Mutations in a nanobody designed against a putative pre-16S rRNA nuclease

The nanobody covers a patch of a putative pre-16S rRNA nuclease from Mycoplasmatota where a loop and a short strand lie beside helices. The surface mixes nonpolar side chains with polar and charged ones. All structures and outcomes here are computed, so every change in binding is a prediction rather than a measurement.

Target sequence: MRKLGLDLGNRTLGIALSDELGFLASGLETFRFEEKDFKSALDYTLKVIVQYNVDSVVLGLPKNMDGSLGEQANLTKEFKLDLERESNIKVILWDERLTSRMASNMMKSQNLKRKKRKKDIDKMAAIIILQGYLDSQG

Starting nanobody: QVQLQESGGGLVQAGGSLRLSCAASGSIFSAALVGWYRQAPGKQREFVAISFRDRIKYAGSVKGRFTISRDNAKNTVYLQMNSLEPEDTAVYYCNVKTSFGDYWGQGTQVTVSA

This is the structural model for those sequences.
């Protein structure tokens, strides 16, 4: 069963998907929606869950650098509750403060230059969120 | 873009051995998930072996007989196939997955005669 990684912004949903063995996170898509229309992001996520037989979701949780939670973190927690209710699958919150370091390490290990297109950048956060979770399970 | 080219297939008698190679053009990523799949006539494509970092997994039907390996410096993935059986007859496909792409080779025929 596959794992899904999500990076929820106010206008974009970055989406990553694992292989069936849960080893590698790959970018799937950046879904765009009207600012703060999280119902559209939720509905799209539900379609992806069914299409790819997803059994759990890893959702990035933004925190301030001092570890406190802001407005975006509260919106993310609301999204988690809605998604769990509608899909009946587990949603795991993942601390985004580690994502930038993991991104740098991933790029170095893959000898990749950072892509400059906004579409690819949005997917990168979701990839790193999901890959960080997958690595912690090994 | 990554292009994959398999080689090493052919006709071999049961009990024999073959070594498949898959050369990638362009960059192959050391963190890439690499693998071999196969498809016999009239059957669905099936997983054979996968390598990701220090993790390796084999299909039950080939475990103990086949060995996947990779040489990141040469951008090449190998499949050493020993103790071949007629049931191993198939087209074998190389697969490389990265964070941004999923690439397949054209396939190489392996035929094992009784």
């Amino acid at each position: 069963m596959r794992k899904l990684g999500l990076d929820l912004g106010n206008r974009t949903l970055g989406i990553a998907l694992s292989d069936e063995l849960g080893f590698l996170a790959s970018g799937l898509e950046t879904f765009r929606f009207e600012e703060k229309d999280f119902k559209s992001a939720l509905d799209y996520t539900l379609k992806v869950i069914v299409q790819y037989n997803v059994d759990s979701v890893v959702l990035g949780l933004p925190k301030n650098m001092d570890g406190s939670l802001g407005e975006q973190a509260n919106l993310t927690k609301e999204f988690k509750l809605d998604l769990e209710r509608e899909s009946n699958i587990k949603v795991i919150l993942w601390d985004e403060r580690l994502t930038s370091r993991m991104a740098s390490n991933m790029m170095k290990s893959q000898n990749l230059k950072r892509k400059k297109r906004k579409k690819d950048i949005d997917k990168m956060a979701a990839i790193i969120i999901l890959q960080g979770y997958l690595d912690s399970q090994g | 873009q990554v292009q994959l080219q398999e080689s090493g297939g052919g006709l071999v008698q049961a009990g024999g051995s073959l070594r498949l190679s898959c050369a990638a053009s362009g960059s192959i990523f050391s963190a890439a998930l690499v693998g071999w799949y196969r498809q016999a006539p009239g059957k669905q494509r099936e997983f054979v072996a996968i390598s990701f970092r220090d993790r390796i997994k084999y299909a039950g039907s080939v475990k103990g007989r086949f060995t996947i390996s990779r040489d990141n410096a040469k951008n090449t993935v190998y499949l050493q196939m020993n103790s071949l059986e007629p049931e191993d007859t198939a087209v074998y496909y190389c697969n490389v997955k990265t964070s941004f792409g999923d690439y397949w080779g054209q396939g190489t025929q392996v035929t094992v005669s009784a």

Residues are numbered sequentially along each chain, without an antibody numbering scheme, and all mutations are in the binder. Each variant is built on and compared with the working design, the best so far, which is initially the starting nanobody.

Phe29→Tyr and Ser30→Thr alter CDR1, where Phe29 has no steady target contact and Ser30 grazes target Ser109. Predicted binding is essentially unchanged, and neither mutation is kept. Neither new residue holds a contact, which probably explains the indifference.

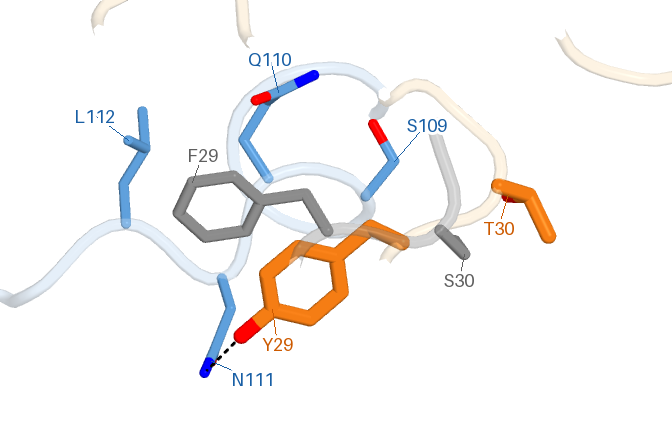
Phe29→Tyr and Ser30→Thr with target Ser109 to Leu112, showing old side chains in gray, new ones in orange and target residues in blue. The close-ups each come from a single predicted structure, whose polar contacts are dashed; the description keeps to bonds found in a majority of the models.

Phe29→Leu comes with Phe52→Thr, which replaces a CDR2 ring resting on target Phe23 and Leu24. The variant ranks far lower and is dropped. The model cannot place it reliably, but a small polar threonine would plausibly cover that nonpolar pair poorly.

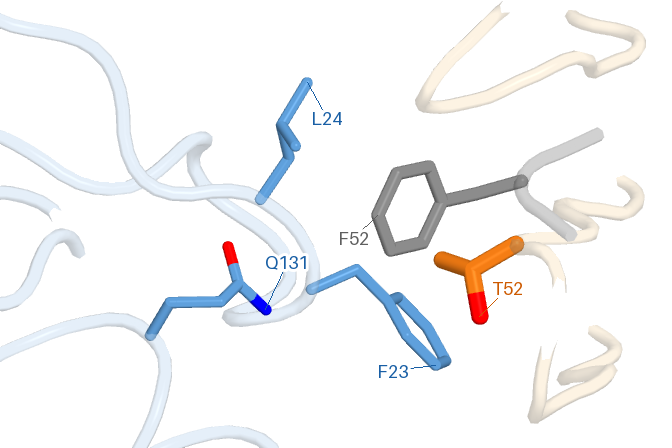
Phe52→Thr with target Phe23, Leu24 and Gln131.

Phe52→Leu and Arg55→Ile change two CDR2 residues that lie against target Phe23. Predicted binding is much weaker, with no dependable pose. Both replacements are hydrophobic, so nonpolar character alone seems insufficient here.

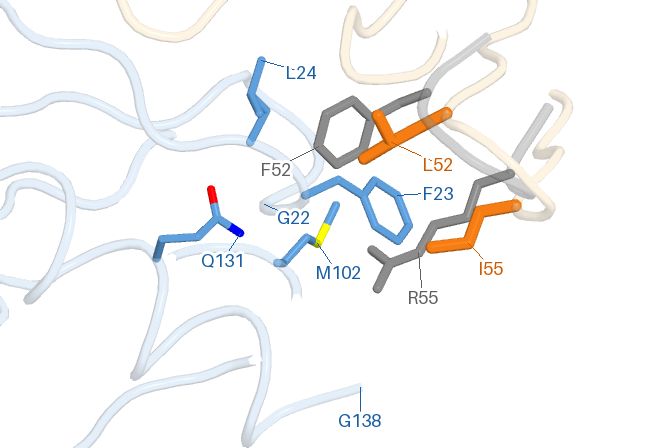
Phe52→Leu and Arg55→Ile with target Phe23, Leu24 and Gln131.

Phe52→Val accompanies Phe100→Arg in CDR3, where the old ring meets target Leu112 and Ile127. This is expected to be a far weaker binder, and its placement is uncertain. Two nonpolar contacts are disturbed at once, one by shrinkage and one by charge, and either could be responsible.

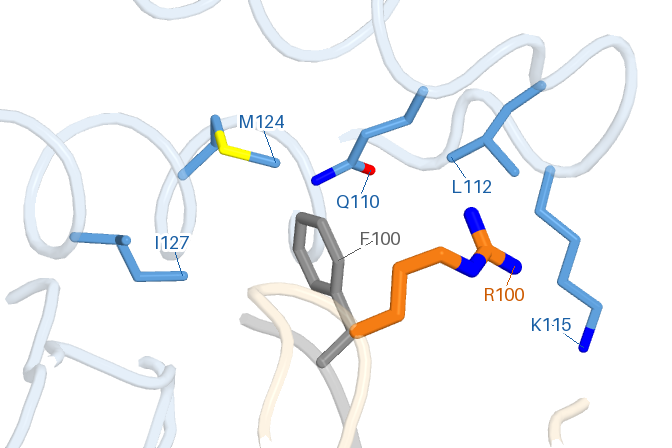
Phe100→Arg with target Leu112, Met124 and Ile127.

Phe52→Ile is paired with Ser99→Gln. In CDR3, Ser99 forms a backbone-to-backbone hydrogen bond with target Gly27, hydrogen-bonds to target Gln110 and touches target Ile127. By the model, the variant is much less likely to bind. No clear pose emerges, leaving the effect of glutamine inseparable from the loss of Phe52.

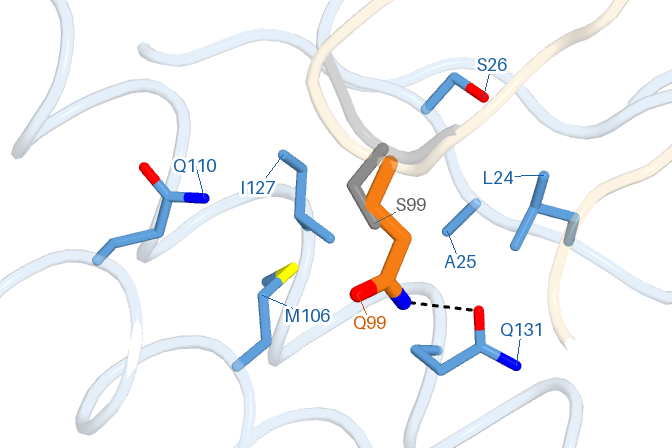
Ser99→Gln with target Leu24, Met106, Gln110 and Ile127.

Phe29→Val, Phe52→Lys and Phe100→Tyr change the noncontacting CDR1 ring and both rings that lie on the target. The combination ranks much lower and has no settled pose. A charged lysine against target Phe23 and Leu24 is a plausible liability.

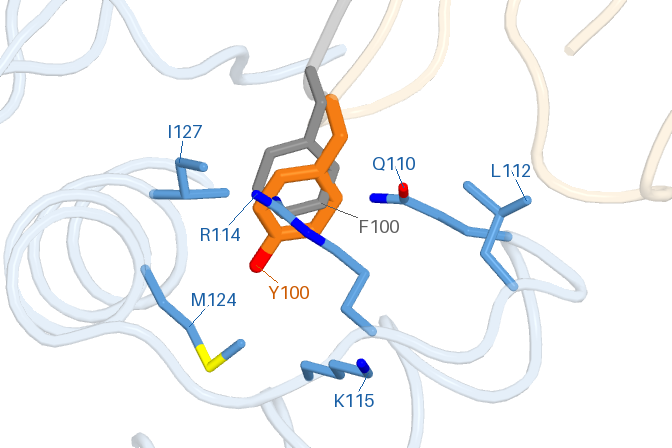
Phe100→Tyr with target Gln110, Leu112 and Ile127.

Ala31→Val in CDR1 joins Ile50→Tyr and Lys57→Glu in CDR2. Ala31 brushes target Leu24 and Ser109, while Ile50 lightly touches target Leu21 and Lys57 lies against it. Predicted binding is weaker, and the set is discarded. Val31 still grazes Leu24, Tyr50 rests on Leu21, Glu57 reaches both Leu21 and Phe23, and binder Phe100 gains target Met124. These contacts do not explain the decline.

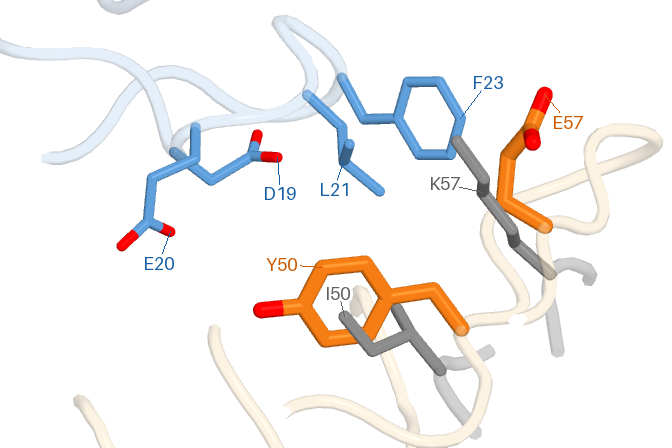
Ile50→Tyr and Lys57→Glu with target Asp19, Glu20, Leu21 and Phe23.

Phe52→Tyr and Phe100→Tyr add hydroxyls to the two contacting rings, while Arg53→Asn replaces the CDR2 residue that forms a salt bridge with target Asp135. A much weaker binder is expected, and no trustworthy pose results. Neutral asparagine cannot supply the charge pairing, so the outcome does not show that tyrosine itself is unsuitable.

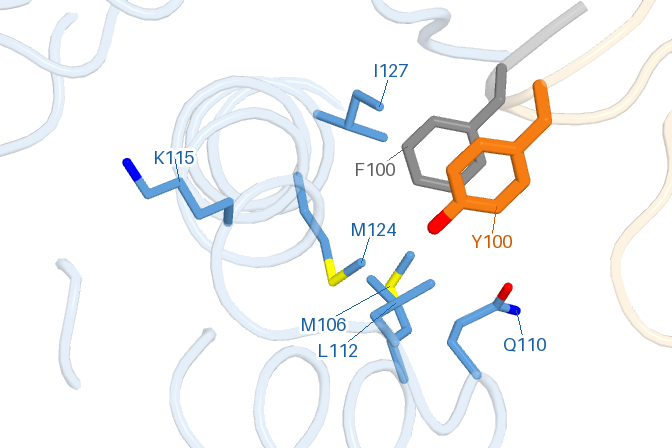
Phe100→Tyr with target Met106, Leu112 and Ile127.

Ala31→Gly, Leu33→Ala and Ser99→Thr are tested together. Ala31 is peripheral and Ser99 bonds to the target strand, while Leu33 in CDR1 sits against target Asp19, Phe23 and Leu24. The variant ranks lower, and its pose is unresolved. Shortening Leu33 may leave a gap over the target loop.

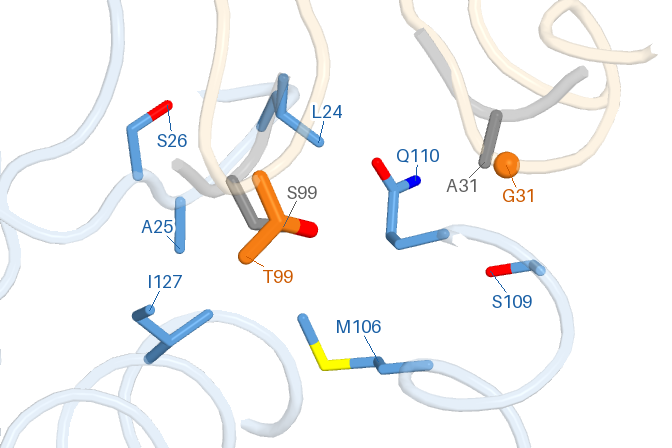
Ser99→Thr and Ala31→Gly with target Leu24, Met106, Ser109 and Gln110.

Phe52→Gln, Arg55→Asn and Lys57→Met replace CDR2 residues that together cover target Leu21, Phe23 and Leu24. Binding is far less likely, by the model, which finds no convincing placement. Two polar amides would probably be poor partners for this nonpolar stretch.

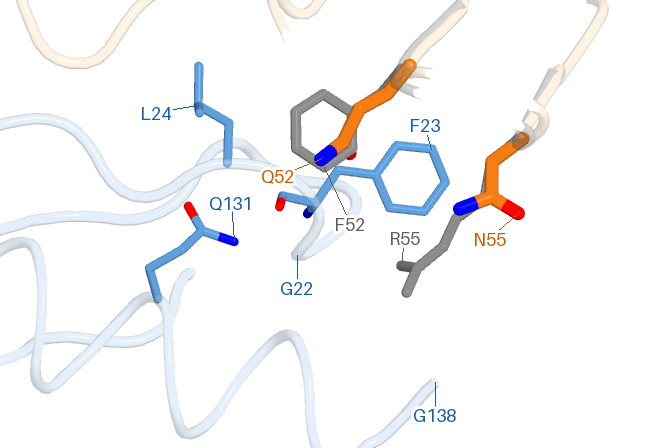
Phe52→Gln and Arg55→Asn, laid onto the earlier design's pose, with target Phe23 and Leu24.

Phe52→Leu returns with Thr98→Asp and Ser99→Gly, at CDR3 positions whose backbones hydrogen-bond to target Ser26 and Gly27, respectively. Predicted binding is far weaker, again without a reliable pose. Flexible glycine could loosen the backbone pairing, although losing Phe52 might be enough.

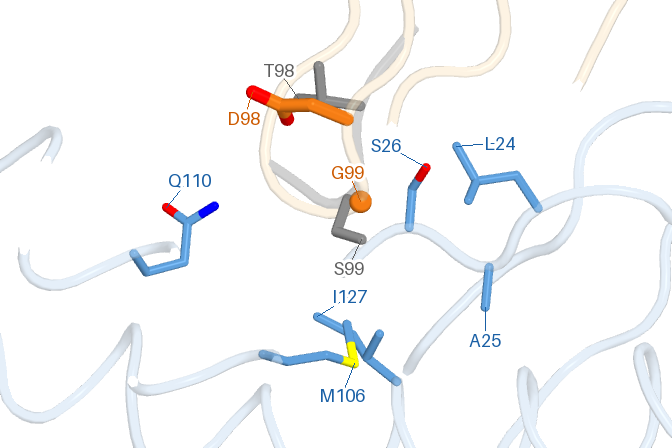
Ser99→Gly and Thr98→Asp with target Ala25, Ser26, Gln110 and Ile127.

Ala31→Gly and Ser99→Thr now appear alone, changing the light contact with target Leu24 and Ser109 and the hydrogen-bond partner of target Gln110. The variant ranks about level with the working design and is not adopted. Gly31 skims Leu24, and binder Phe100 gains target Met124. Thr99 keeps the backbone bond to target Gly27 and loses the bond to Gln110, instead nestling against target Met106, Gln110 and Ile127. The earlier decline with this pair therefore points to Leu33→Ala, the only difference between the two variants.

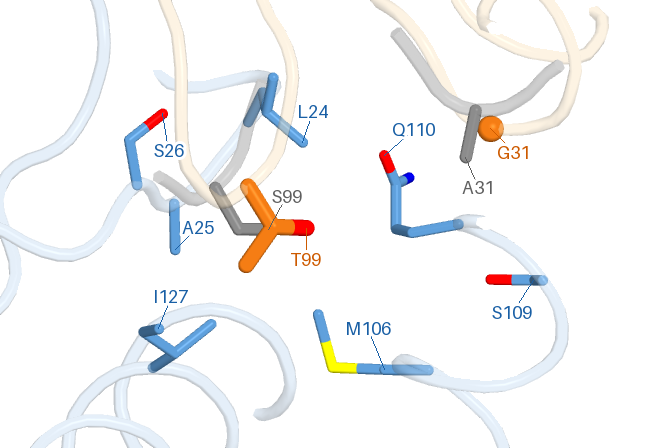
Ser99→Thr and Ala31→Gly with target Leu24, Met106, Gln110 and Ile127.

Phe29→Tyr, at the noncontacting position, is combined with Phe52→Pro and Arg53→Lys, which alter the contacts with target Phe23, Leu24 and Asp135. The result ranks far lower and cannot be positioned with confidence. Lysine preserves the charge, so proline, which removes the aromatic ring and constrains the backbone, is the likelier cause.

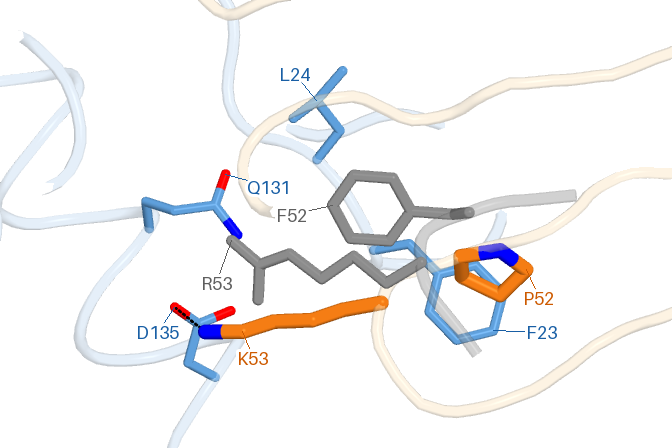
Phe52→Pro and Arg53→Lys with target Phe23, Leu24 and Asp135.

Leu33→Ala, Ser99→Phe and Gly101→Asn change a contact with the target loop, a partner of the target strand and a CDR3 glycine with no steady contact. This variant is expected to be a much weaker binder, and its pose is indeterminate. Because Leu33→Ala is already implicated, little can be concluded about a ring at position 99.

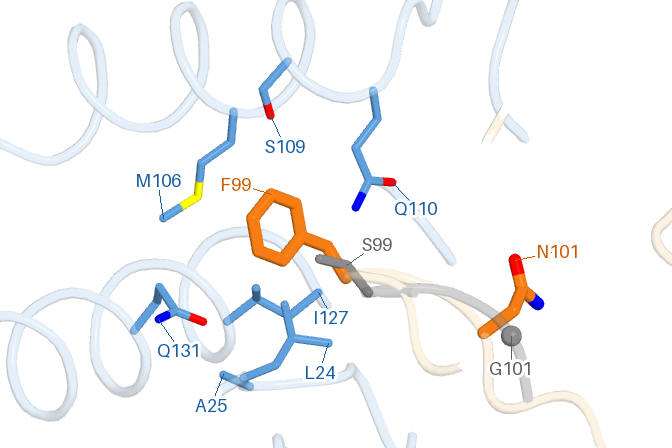
Ser99→Phe and Gly101→Asn with target Leu24, Met106, Ile127 and Gln131.

Phe29→Asp, Ser99→Tyr and Phe100→Trp replace the noncontacting CDR1 ring and the two CDR3 residues that touch target Ile127. Predicted binding is stronger, and all three enter the working design. Tyr99 retains the backbone bond to target Gly27 and spreads across target Leu24, Met106, Ile127 and Gln131. Trp100 leaves target Leu112 and lies against target Gln110, Asp120, Met124 and Ile127. Asp29 has no steady contact here, while binder Tyr37 gains a hydrogen bond to target Glu20. The larger side chains probably bury more of the helical surface, though no mutation is isolated.

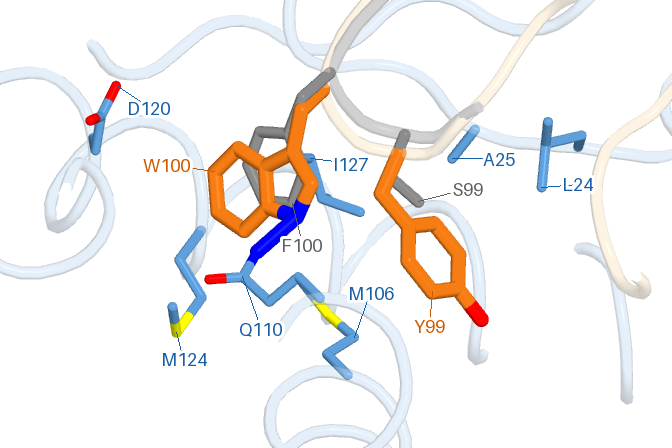
Ser99→Tyr and Phe100→Trp with target Leu24, Met106, Asp120, Met124 and Ile127.

Ala31→Pro and Asp102→Asn change CDR1 and CDR3 residues with no steady contact in the working design, and Lys57→Glu changes one resting on target Leu21. The variant ranks higher, and all three are carried forward. Pro31 grazes target Leu24, Glu57 touches target Leu21 and Phe23, and Asn102 holds no contact. Proline may stiffen CDR1. Glu57 made the same contacts in a variant that ranked lower, so they cannot alone explain the gain.

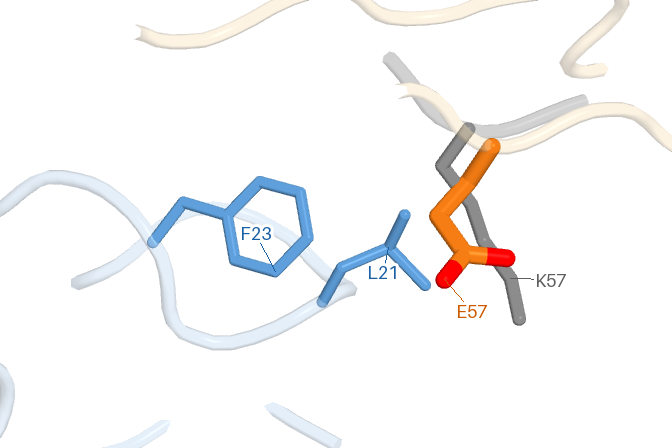
Lys57→Glu with target Leu21 and Phe23.

Phe52→Ile and Thr98→Leu revisit the ring on target Phe23 and Leu24 and the residue whose backbone bonds to target Ser26. By the model, binding is much less likely, and both are rejected. Ile52 touches the same pair and Leu98 keeps the backbone bond, so the contacts offer no explanation. A branched side chain may fit less closely than a flat ring, consistent with the earlier aliphatic replacements of Phe52.

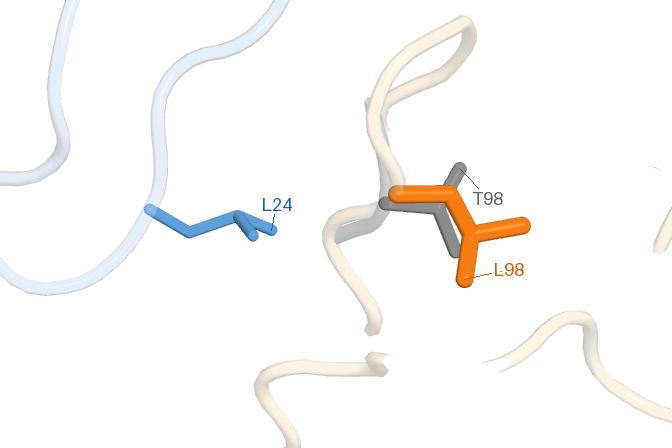
Thr98→Leu with target Leu24.

Val34→Ala shortens a CDR1 residue with no steady contact, and Ile50→Val shortens one that now lies against target Leu21 and Phe23. The variant is expected to be a stronger binder and becomes the working design. Ala34 stays off the target, and Val50 keeps only Phe23. The contacts do not account for the gain, which may reflect a subtle change in how the loops sit.

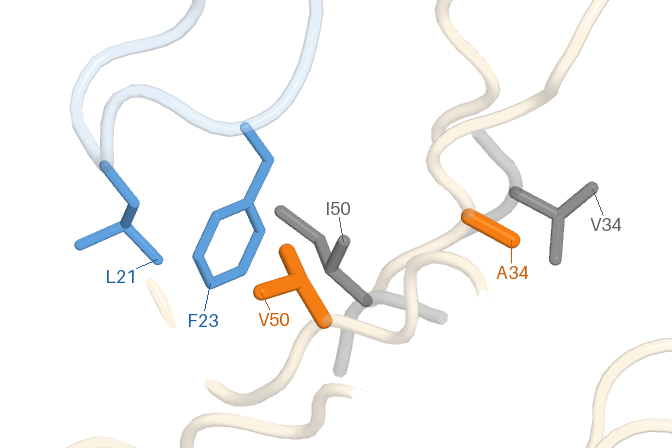
Ile50→Val and Val34→Ala with target Leu21 and Phe23.

This is the best design overall. It ranks far higher than the starting nanobody, although its predicted interface is only moderately confident. It carries Phe29→Asp, Ala31→Pro, Val34→Ala, Ile50→Val, Lys57→Glu, Ser99→Tyr, Phe100→Trp and Asp102→Asn. In its model, Asp29 forms a salt bridge with target Lys113, framework Phe47 rests on target Leu21, and Lys97 lies against target Asp19.

Final nanobody: QVQLQESGGGLVQAGGSLRLSCAASGSIDSPALAGWYRQAPGKQREFVAVSFRDRIEYAGSVKGRFTISRDNAKNTVYLQMNSLEPEDTAVYYCNVKTYWGNYWGQGTQVTVSA

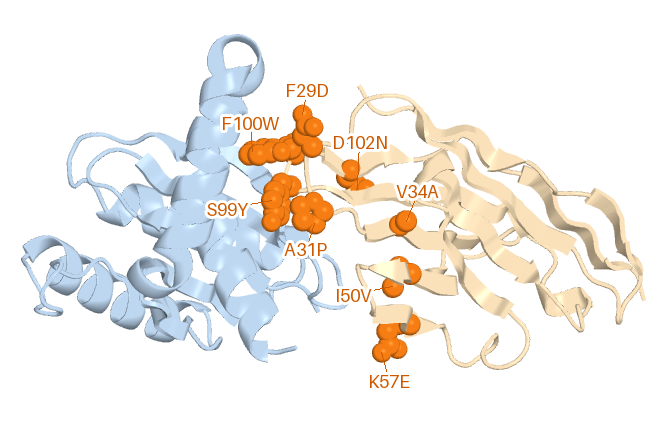
The whole final complex, with the target in pale blue, the binder in pale orange and side chains that differ from the start as orange spheres.

The predictions favor a binder that covers the target's Leu21, Phe23 and Leu24 with nonpolar surface, centered on binder Leu33 and Phe52 and flanked by Phe47, Val50, Arg55 and Glu57. They favor backbone hydrogen bonds from binder positions 98 and 99 to target Ser26 and Gly27, and large aromatics, Tyr99 and Trp100, against target Met106, Met124 and Ile127. At the edges, binder Arg53 and Asp29 supply charges opposite to target Asp135 and Lys113, though neither is tested alone. The changes to avoid are shortening Leu33 to alanine and replacing Phe52: every variant lacking that phenylalanine ranks far lower, albeit always with other mutations present.